# Substitutions in a minibinder against an EfeO-type cupredoxin-like protein

A methionine sits in a surface loop of the target, offering a flexible, nonpolar side chain for a binder to cover. The target is the EfeO-type cupredoxin-like domain-containing protein from Eisenbacteria bacterium, and its partner is a 94-residue minibinder.

Target sequence: MRTRKWLGYGLMAAIAVLPLVACNRTHSNQTAGGEVHVDVTDKGFEPADVIIPAAQPVTLVMTRKTDQTCAKSVEFASLQKSYPLPLNQPIRIELPASQKGVLSYECGMHMLTGRVIVQ

Starting binder: GYTLSLYLEKKDENKIKIRVIVKKDGVQVVKDVDIDLKKIKEAKYYMKSIRFKLAGDRIELFIFYSKDDNILRVGLLAEDKNGRESKIRLKIPI

Predicted complex (target, then binder):
Amino acid sequence: MRTRKWLGYGLMAAIAVLPLVACNRTHSNQTAGGEVHVDVTDKGFEPADVIIPAAQPVTLVMTRKTDQTCAKSVEFASLQKSYPLPLNQPIRIELPASQKGVLSYECGMHMLTGRVIVQ
Amino acid sequence: GYTLSLYLEKKDENKIKIRVIVKKDGVQVVKDVDIDLKKIKEAKYYMKSIRFKLAGDRIELFIFYSKDDNILRVGLLAEDKNGRESKIRLKIPI
Repeated sequence: MRTRKWLGYGLMAAIAVLPLVACNRTHSNQTAGGEVHVDVTDKGFEPADVIIPAAQPVTLVMTRKTDQTCAKSVEFASLQKSYPLPLNQPIRIELPASQKGVLSYECGMHMLTGRVIVQ
Repeated sequence: GYTLSLYLEKKDENKIKIRVIVKKDGVQVVKDVDIDLKKIKEAKYYMKSIRFKLAGDRIELFIFYSKDDNILRVGLLAEDKNGRESKIRLKIPI
């Protein structure tokens, strides 16, 4: 695993506002297009496939529930974005309004995959 | 660089023993893992993460088996003192 470099710390610190966002998600997480939830468990991404409507923004909320996974981060290659997934902390990933198709993501080791199916 | 060697022994139809050897600069670490395929009957995956140090680097070893494709995947992530990462992945059908 990476040491606590200034770059990693800076990224983690910039996202450290996440506890405040996570605290607000319980009652204020009403967005256009809604939310979909994916947990990272010792069984992988659950559900491994989520379906969202085309042409609507959707928030993907990911929560890592286990330390026994490669998914301590997730990578969306087509978006050129990566998100840390700290243990037991919901992470909000804003998916822009998308065309029909499949948006794939992987753990940081490219071993475990999930799909957002846009219909 | 790092060398990742994987030895697999199927003890019976439900039990697999895996020996992972991680080597750098004449120093090595051996990790043995037992996988009970019977216990993952309802689970889709087996996944384990093992952390250790080798040659001054921080190592995380991932062992991942998917019942969907019966492929054993072993991944190594190494990080040196300067934060430079090295990654190795192996796939073996079983």

That methionine is M109. In the starting complex, binder F62, K87 and R89 lie against it, while binder F64 covers target M111 and L112. Nearby target loops supply polar residues, including D42, K43, D67, Q68 and K72.

Every structure and outcome here is a computed prediction, with no laboratory measurement behind it. Each round alters the working design, meaning the best so far, and its substitutions carry forward only if they improve on it.

## Round 1: S49N, G75Y and E79H

Binder S49, on strand 4, makes a backbone hydrogen bond with target Q68. On strand 6, G75 grazes target M109 and M111, and E79 has no steady contact. Given these substitutions, predicted binding drops. The variant cannot be placed reliably on the target, so no contacts explain the loss.

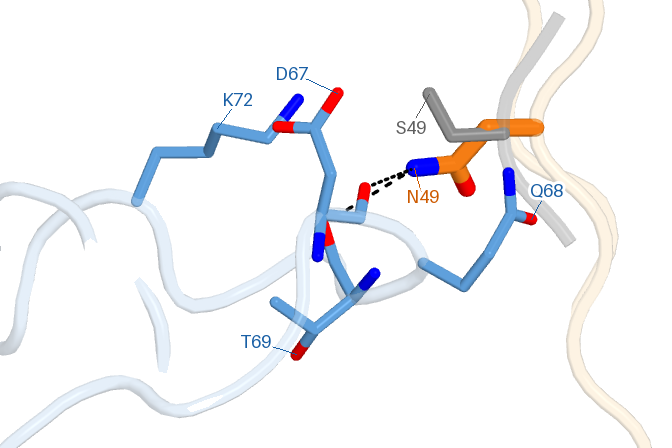
S49N is shown near target D67, Q68, T69 and K72, with the old side chain gray, the new one orange and target residues blue. The close-ups each come from a single predicted structure, whose polar contacts are dashed; the description keeps to bonds found in a majority of the models.

## Round 2: Y46K

Y46 sits in a binder loop without a lasting target contact. Where Y46K is made, predicted affinity climbs, and the substitution is kept.

K46 forms a backbone-to-backbone hydrogen bond with target D42 and rests against K43. The binder shifts: M47 also bonds to the target's D42 backbone and reaches C70, Y45 moves from target K43 to D42, and A43 leaves K43. Lysine probably helps by letting the loop settle where the backbones can pair.

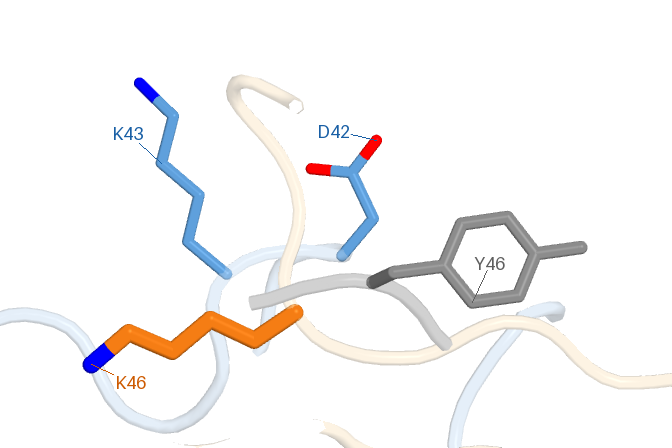
Y46K is shown beside target D42 and K43.

## Round 3: K46Y and R89E

Binder K46 holds target D42 and K43, while R89, on strand 7, lies against target M109 and H110. The variant's modelled interaction loses a great deal of strength against the working design. No dependable pose emerges. Undoing the previous gain plausibly contributes, but the share due to R89E is unknown.

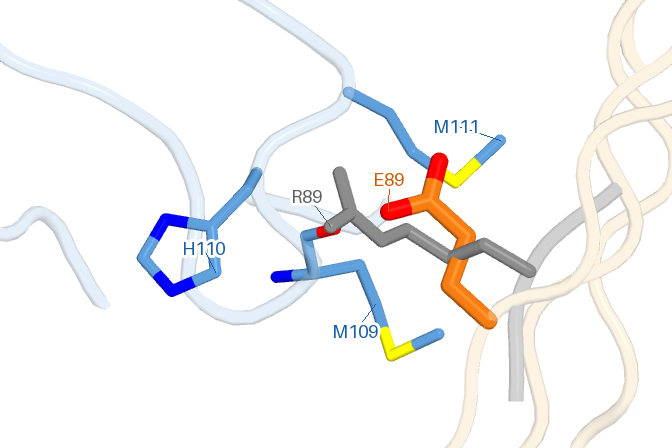
R89E is overlaid on the earlier pose near target M109, H110 and M111.

## Round 4: S49A, G56D, S66D and L90S

Of these binder residues, only S49 steadily engages the target, through hydrogen bonds with D67 and Q68. With the working design as the baseline, the set raises predicted affinity, and all four carry forward.

A49 keeps the backbone bond with Q68 and now nestles against that residue, while binder R51 takes over bonding to the D67 backbone. The serine hydroxyl thus seems dispensable, although no single substitution can be credited.

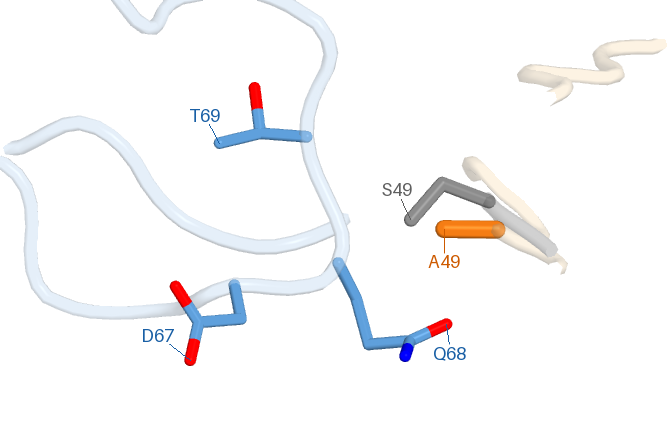
S49A is shown with target D67, Q68 and T69.

## Round 5: Y45K

Binder Y45, in the loop before strand 4, leans on target L112. Owing to Y45K, the complex is predicted to weaken.

K45 gains a salt bridge with target D42, but binder R51 loses its bond to D67, and F64 loses its packing against M111. In this setting, the new charge pair apparently fails to repay the contacts given up.

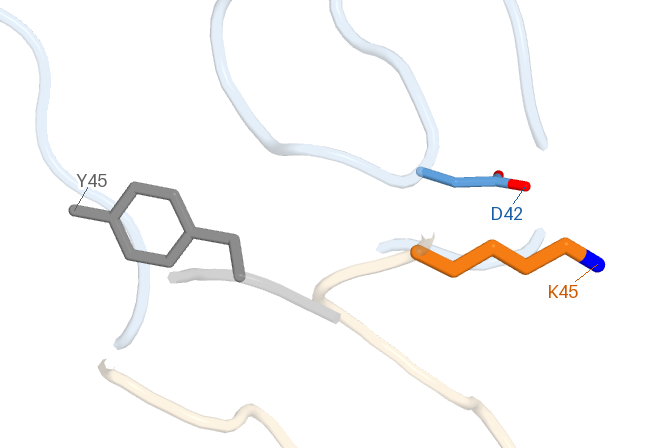
Y45K is shown by target D42, with the old binder overlaid on the new pose.

## Round 6: Y45K and R89S

Binder Y45 again starts on target L112, and R89 touches target H110 and bonds to its backbone. For this binder, the pair is predicted to be roughly binding-neutral, so it is not adopted.

K45 only brushes target D42 and K43, while S89 bonds to the M109 backbone. The pose shifts, binder R73 meets M111 as F64 leaves it, and A49 loses its bond with Q68. Since Y45K alone is unfavorable, R89S appears to compensate here.

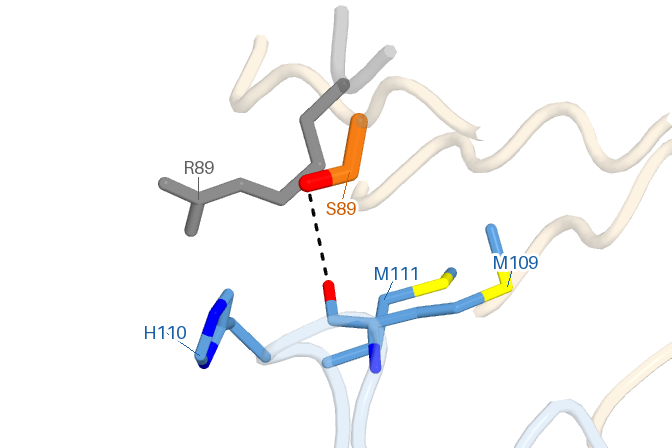
R89S is shown with target M109, H110 and M111.

## Round 7: K17T and R89S

Binder K17, on strand 2, has no stable target partner, whereas R89 engages target H110. Given these substitutions, computed binding drops sharply.

This time S89 merely grazes M109, with no backbone bond, and binder K87 stops packing against M109. Serine's value may depend on the surrounding pose, though an effect of K17T cannot be excluded.

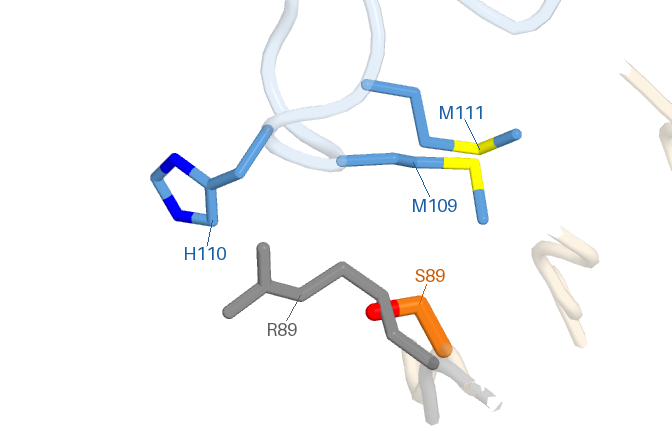
R89S appears beside target M109, H110 and M111.

## Round 8: F64T

Binder F64, on strand 5, rests on target M111. Where F64T is made, expected affinity falls. T64 makes only glancing contact with M111 and L112. A short, partly polar side chain probably cannot cover this nonpolar patch as a phenyl ring does.

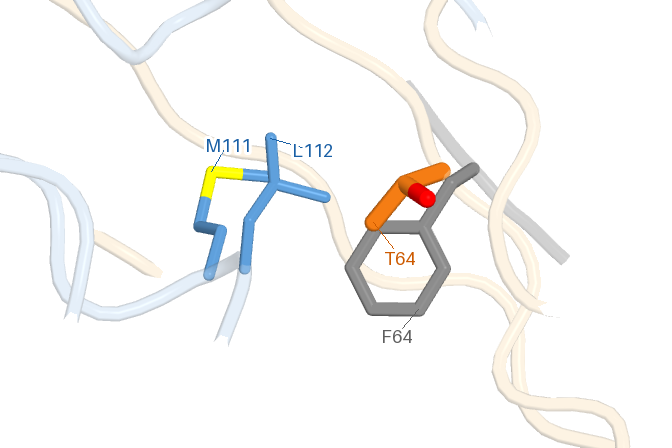
F64T is shown with target M111 and L112.

## Round 9: Y45S, F64I, G75T and R89I

Binder Y45, F64 and R89 contact target L112, M111 and H110 respectively, and G75 skims M109 and M111. The variant's predicted interaction is far weaker than that of the working design. Its placement is uncertain. Trimming three large side chains may remove too much packing, but their effects cannot be separated.

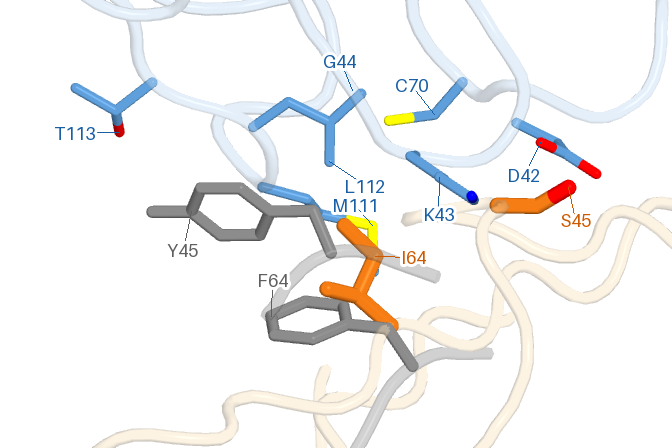
Y45S and F64I are overlaid on the earlier pose near target residues including D42, K43, M111 and L112.

## Round 10: K44D and I63Y

Neither binder residue, K44 in the loop or I63 on strand 5, touches the target consistently. Relative to the working design, the pair raises computed affinity, and both are retained.

D44 just reaches target K43, and Y63 makes no steady contact. Binder R51 loses its bond to D67, and R89 its packing on H110. Replacing a positive charge with a negative one near K43 could help, but the contacts do not explain the gain.

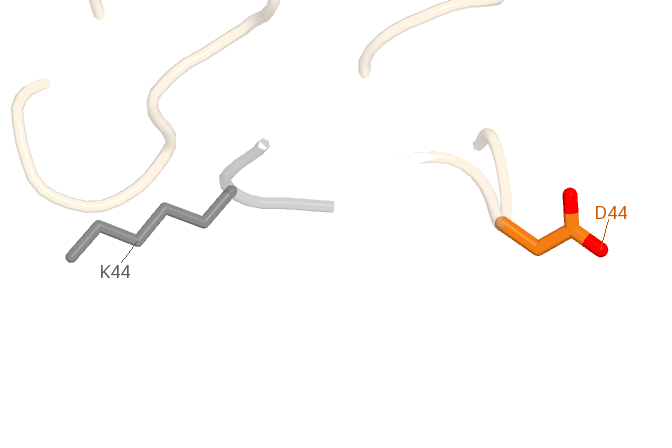
K44D is shown with the old binder overlaid on the new pose and no target residue close enough to draw.

## Round 11: K46I, L77V and K87R

Binder K46 bonds to target D42 and touches K43 and L112. L77 on strand 6 and K87 on strand 7 both contact target M109, with K87 also bonding to the G108 backbone. Owing to these substitutions, the modelled complex weakens greatly.

Most contacts survive, although I46 no longer reaches L112, and binder R51 gains contact with D67. Such modest changes leave the size of the loss unexplained.

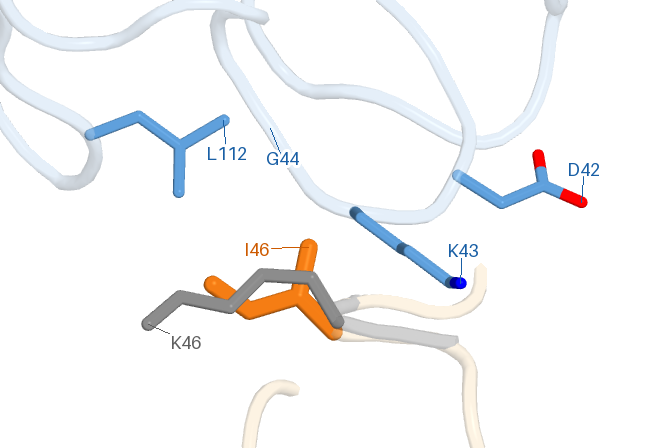
K46I is shown with target D42, K43, G44 and L112.

## Round 12: R51Q, E60K and R89P

Binder R51 lies near the like-charged target K72, with which E60, on strand 5, forms a salt bridge. R89 touches target M109 and bonds to the H110 backbone. For this binder, the combination severely hinders predicted binding.

Q51 and P89 lack steady contacts, and K60 puts a positive charge beside K72. The pose shifts and rearranges the contacts at target D42. Charge repulsion and proline's inability to donate a hydrogen bond are both plausible causes.

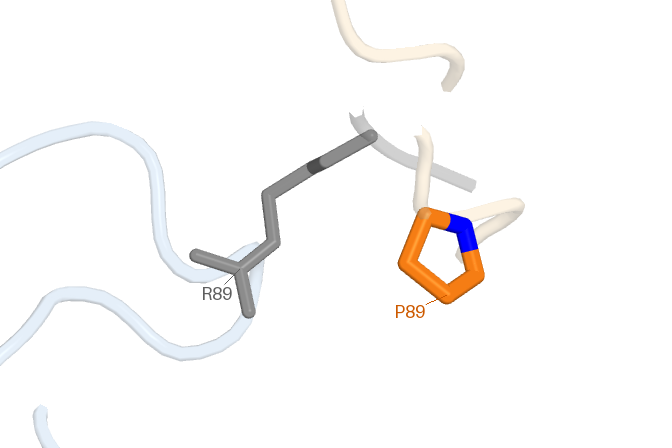
R89P is shown with the old binder overlaid on the new pose and no target residue within drawing range.

## Round 13: Y45K, R89S and I92M

Binder Y45 now rests on target D42, R89 engages target M109 and H110, and I92, on strand 7, has no steady contact. Given these substitutions, predicted binding rises, and all three join the working design.

S89 bonds to the M109 backbone, K45 brushes D42 and K43, and M92 finds no partner. The backbone bond with D42 passes from binder K46 to M47, and R51 regains its bond to D67, while K46 leaves L112 and M47 leaves M111. Y45K with R89S is neutral in round 6, so the difference may come from I92M or from the substitutions adopted in round 10.

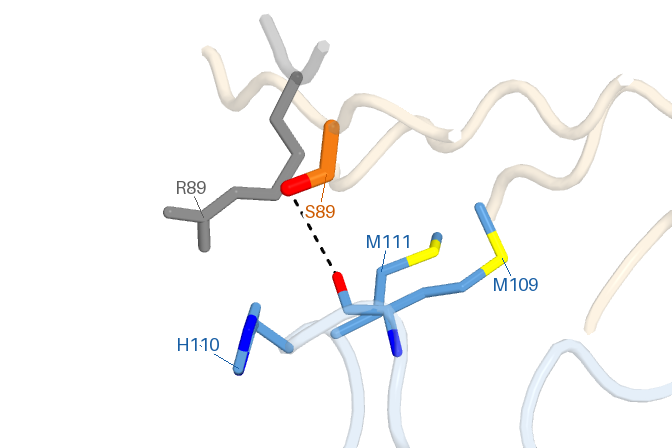
R89S is shown near target M109, H110 and M111.

## Round 14: V27K and I94Q

Binder V27, on strand 3, and I94, at the chain's end, have no regular target contact. Where these substitutions are made, predicted affinity is essentially preserved, and neither is kept. The new side chains also stay out of the interface, which likely explains the indifference.

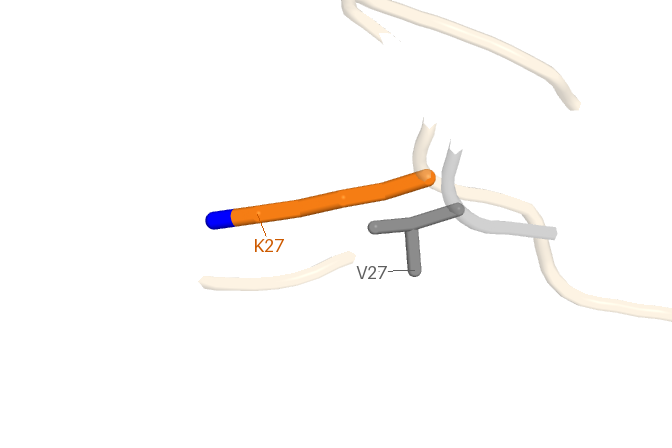
V27K is shown with no target residue near enough to draw.

## Round 15: V33F, E42K and S89P

Binder V33, on strand 3, and E42, in the helix, lack steady contacts, while S89 bonds to the backbone of target M109. The variant's computed interaction loses strength against the working design.

P89 only skims M109, and the other two remain unengaged. Proline has no hydroxyl to supply the bond, making it the likeliest cause, though it is not tested alone.

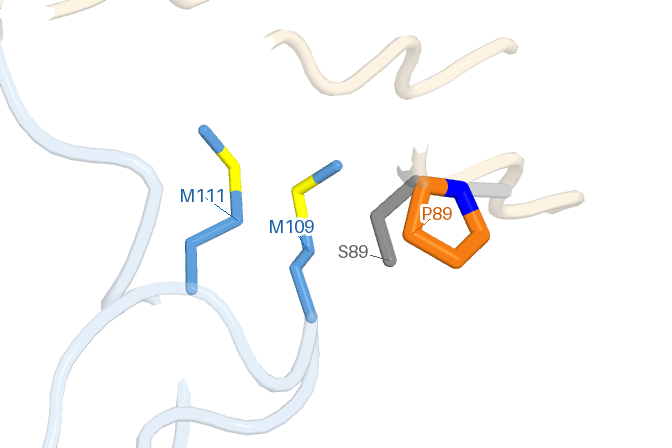
S89P is shown with target M109 and M111.

## Round 16: M47F, R51Q and L76K

Binder M47 makes backbone bonds with target D42 and Q68 and fits against T69, C70 and L112. R51 bonds to target D67, and L76 grazes M109. Compared with the working design, this set greatly lowers expected affinity.

No trustworthy pose results. A rigid ring may fit poorly where flexible methionine lies between target loops, but the other substitutions could also be responsible.

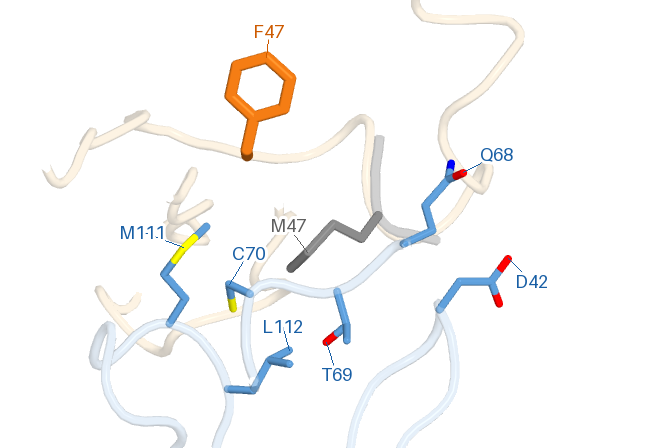
M47F is overlaid on the earlier pose among target D42, Q68, T69, C70, M111 and L112.

## Round 17: K45Y, M47F, K48Y and V74I

Binder M47 starts with the same contacts. The others touch the target lightly: K45 at D42 and K43, K48 at Q68, and V74 at M111. Owing to these substitutions, the complex is predicted to weaken greatly.

Again the binder's position is unresolved. Sharing M47F with the previous round strengthens the suspicion against it without isolating it.

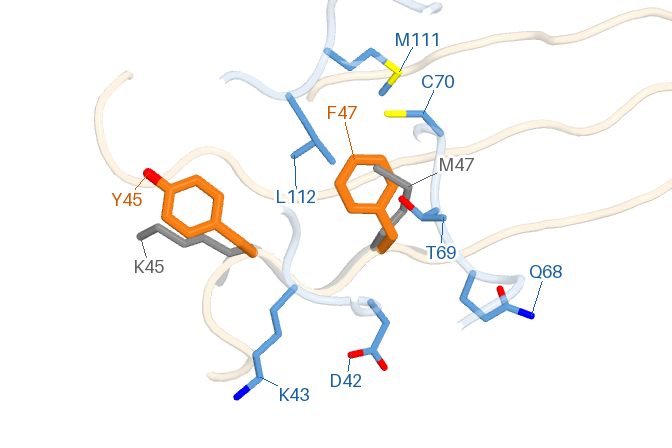
M47F and K45Y are shown among target residues including D42, K43, Q68, C70 and L112.

## Round 18: S86A

Binder S86, on strand 7, makes no persistent target contact. For this binder, S86A is about neutral for predicted binding and is not retained. A86 has no partner either, suggesting that the hydroxyl matters little to the interface.

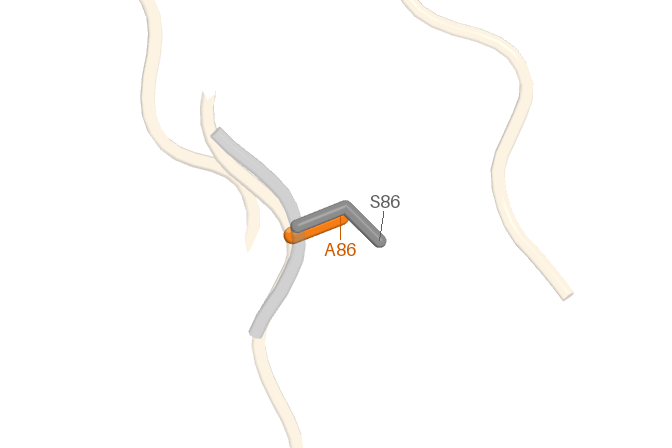
S86A is shown with no target residue close enough to include.

## The final design and what the target wants

The best design comes from round 13 and is predicted to bind far better than the start, with a confidently modelled interface. It carries K44D, Y45K, Y46K, S49A, G56D, I63Y, S66D, R89S, L90S and I92M.

Final binder: GYTLSLYLEKKDENKIKIRVIVKKDGVQVVKDVDIDLKKIKEADKKMKAIRFKLADDRIELFYFYDKDDNILRVGLLAEDKNGRESKISSKMPI

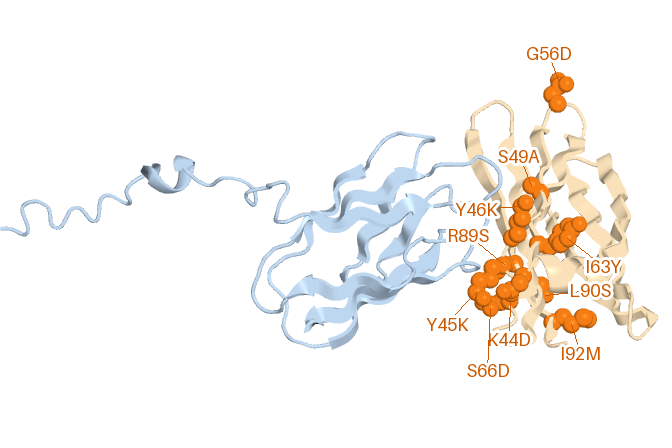
The final complex is shown with the target pale blue, the binder pale orange and side chains that differ from the start as orange spheres.

The predictions favor nonpolar cover over the target's methionine loop. Binder F62 spans target T69, C70, M109 and M111, while L77 meets M109, R73 meets M111, and F64 covers M111 and L112. Of these, only F64 is varied alone, and its large ring is preferred to threonine.

Around that patch, the predictions favor hydrogen bonds to the target's backbone: binder M47 to D42, R51 to D67, K87 to G108 and S89 to M109. In the binder loop, lysine is preferred to tyrosine at position 46, and flexible methionine is the safer choice at 47. Alanine suffices at 49. Serine at 89 and lysine at 45 are best treated as a pair, since each fares poorly in the variant lacking the other.

The choices to avoid are a small polar residue at binder position 64 and, on the weaker evidence of combined substitutions, an aromatic ring at 47, proline at 89 and a positive charge at 60 facing target K72.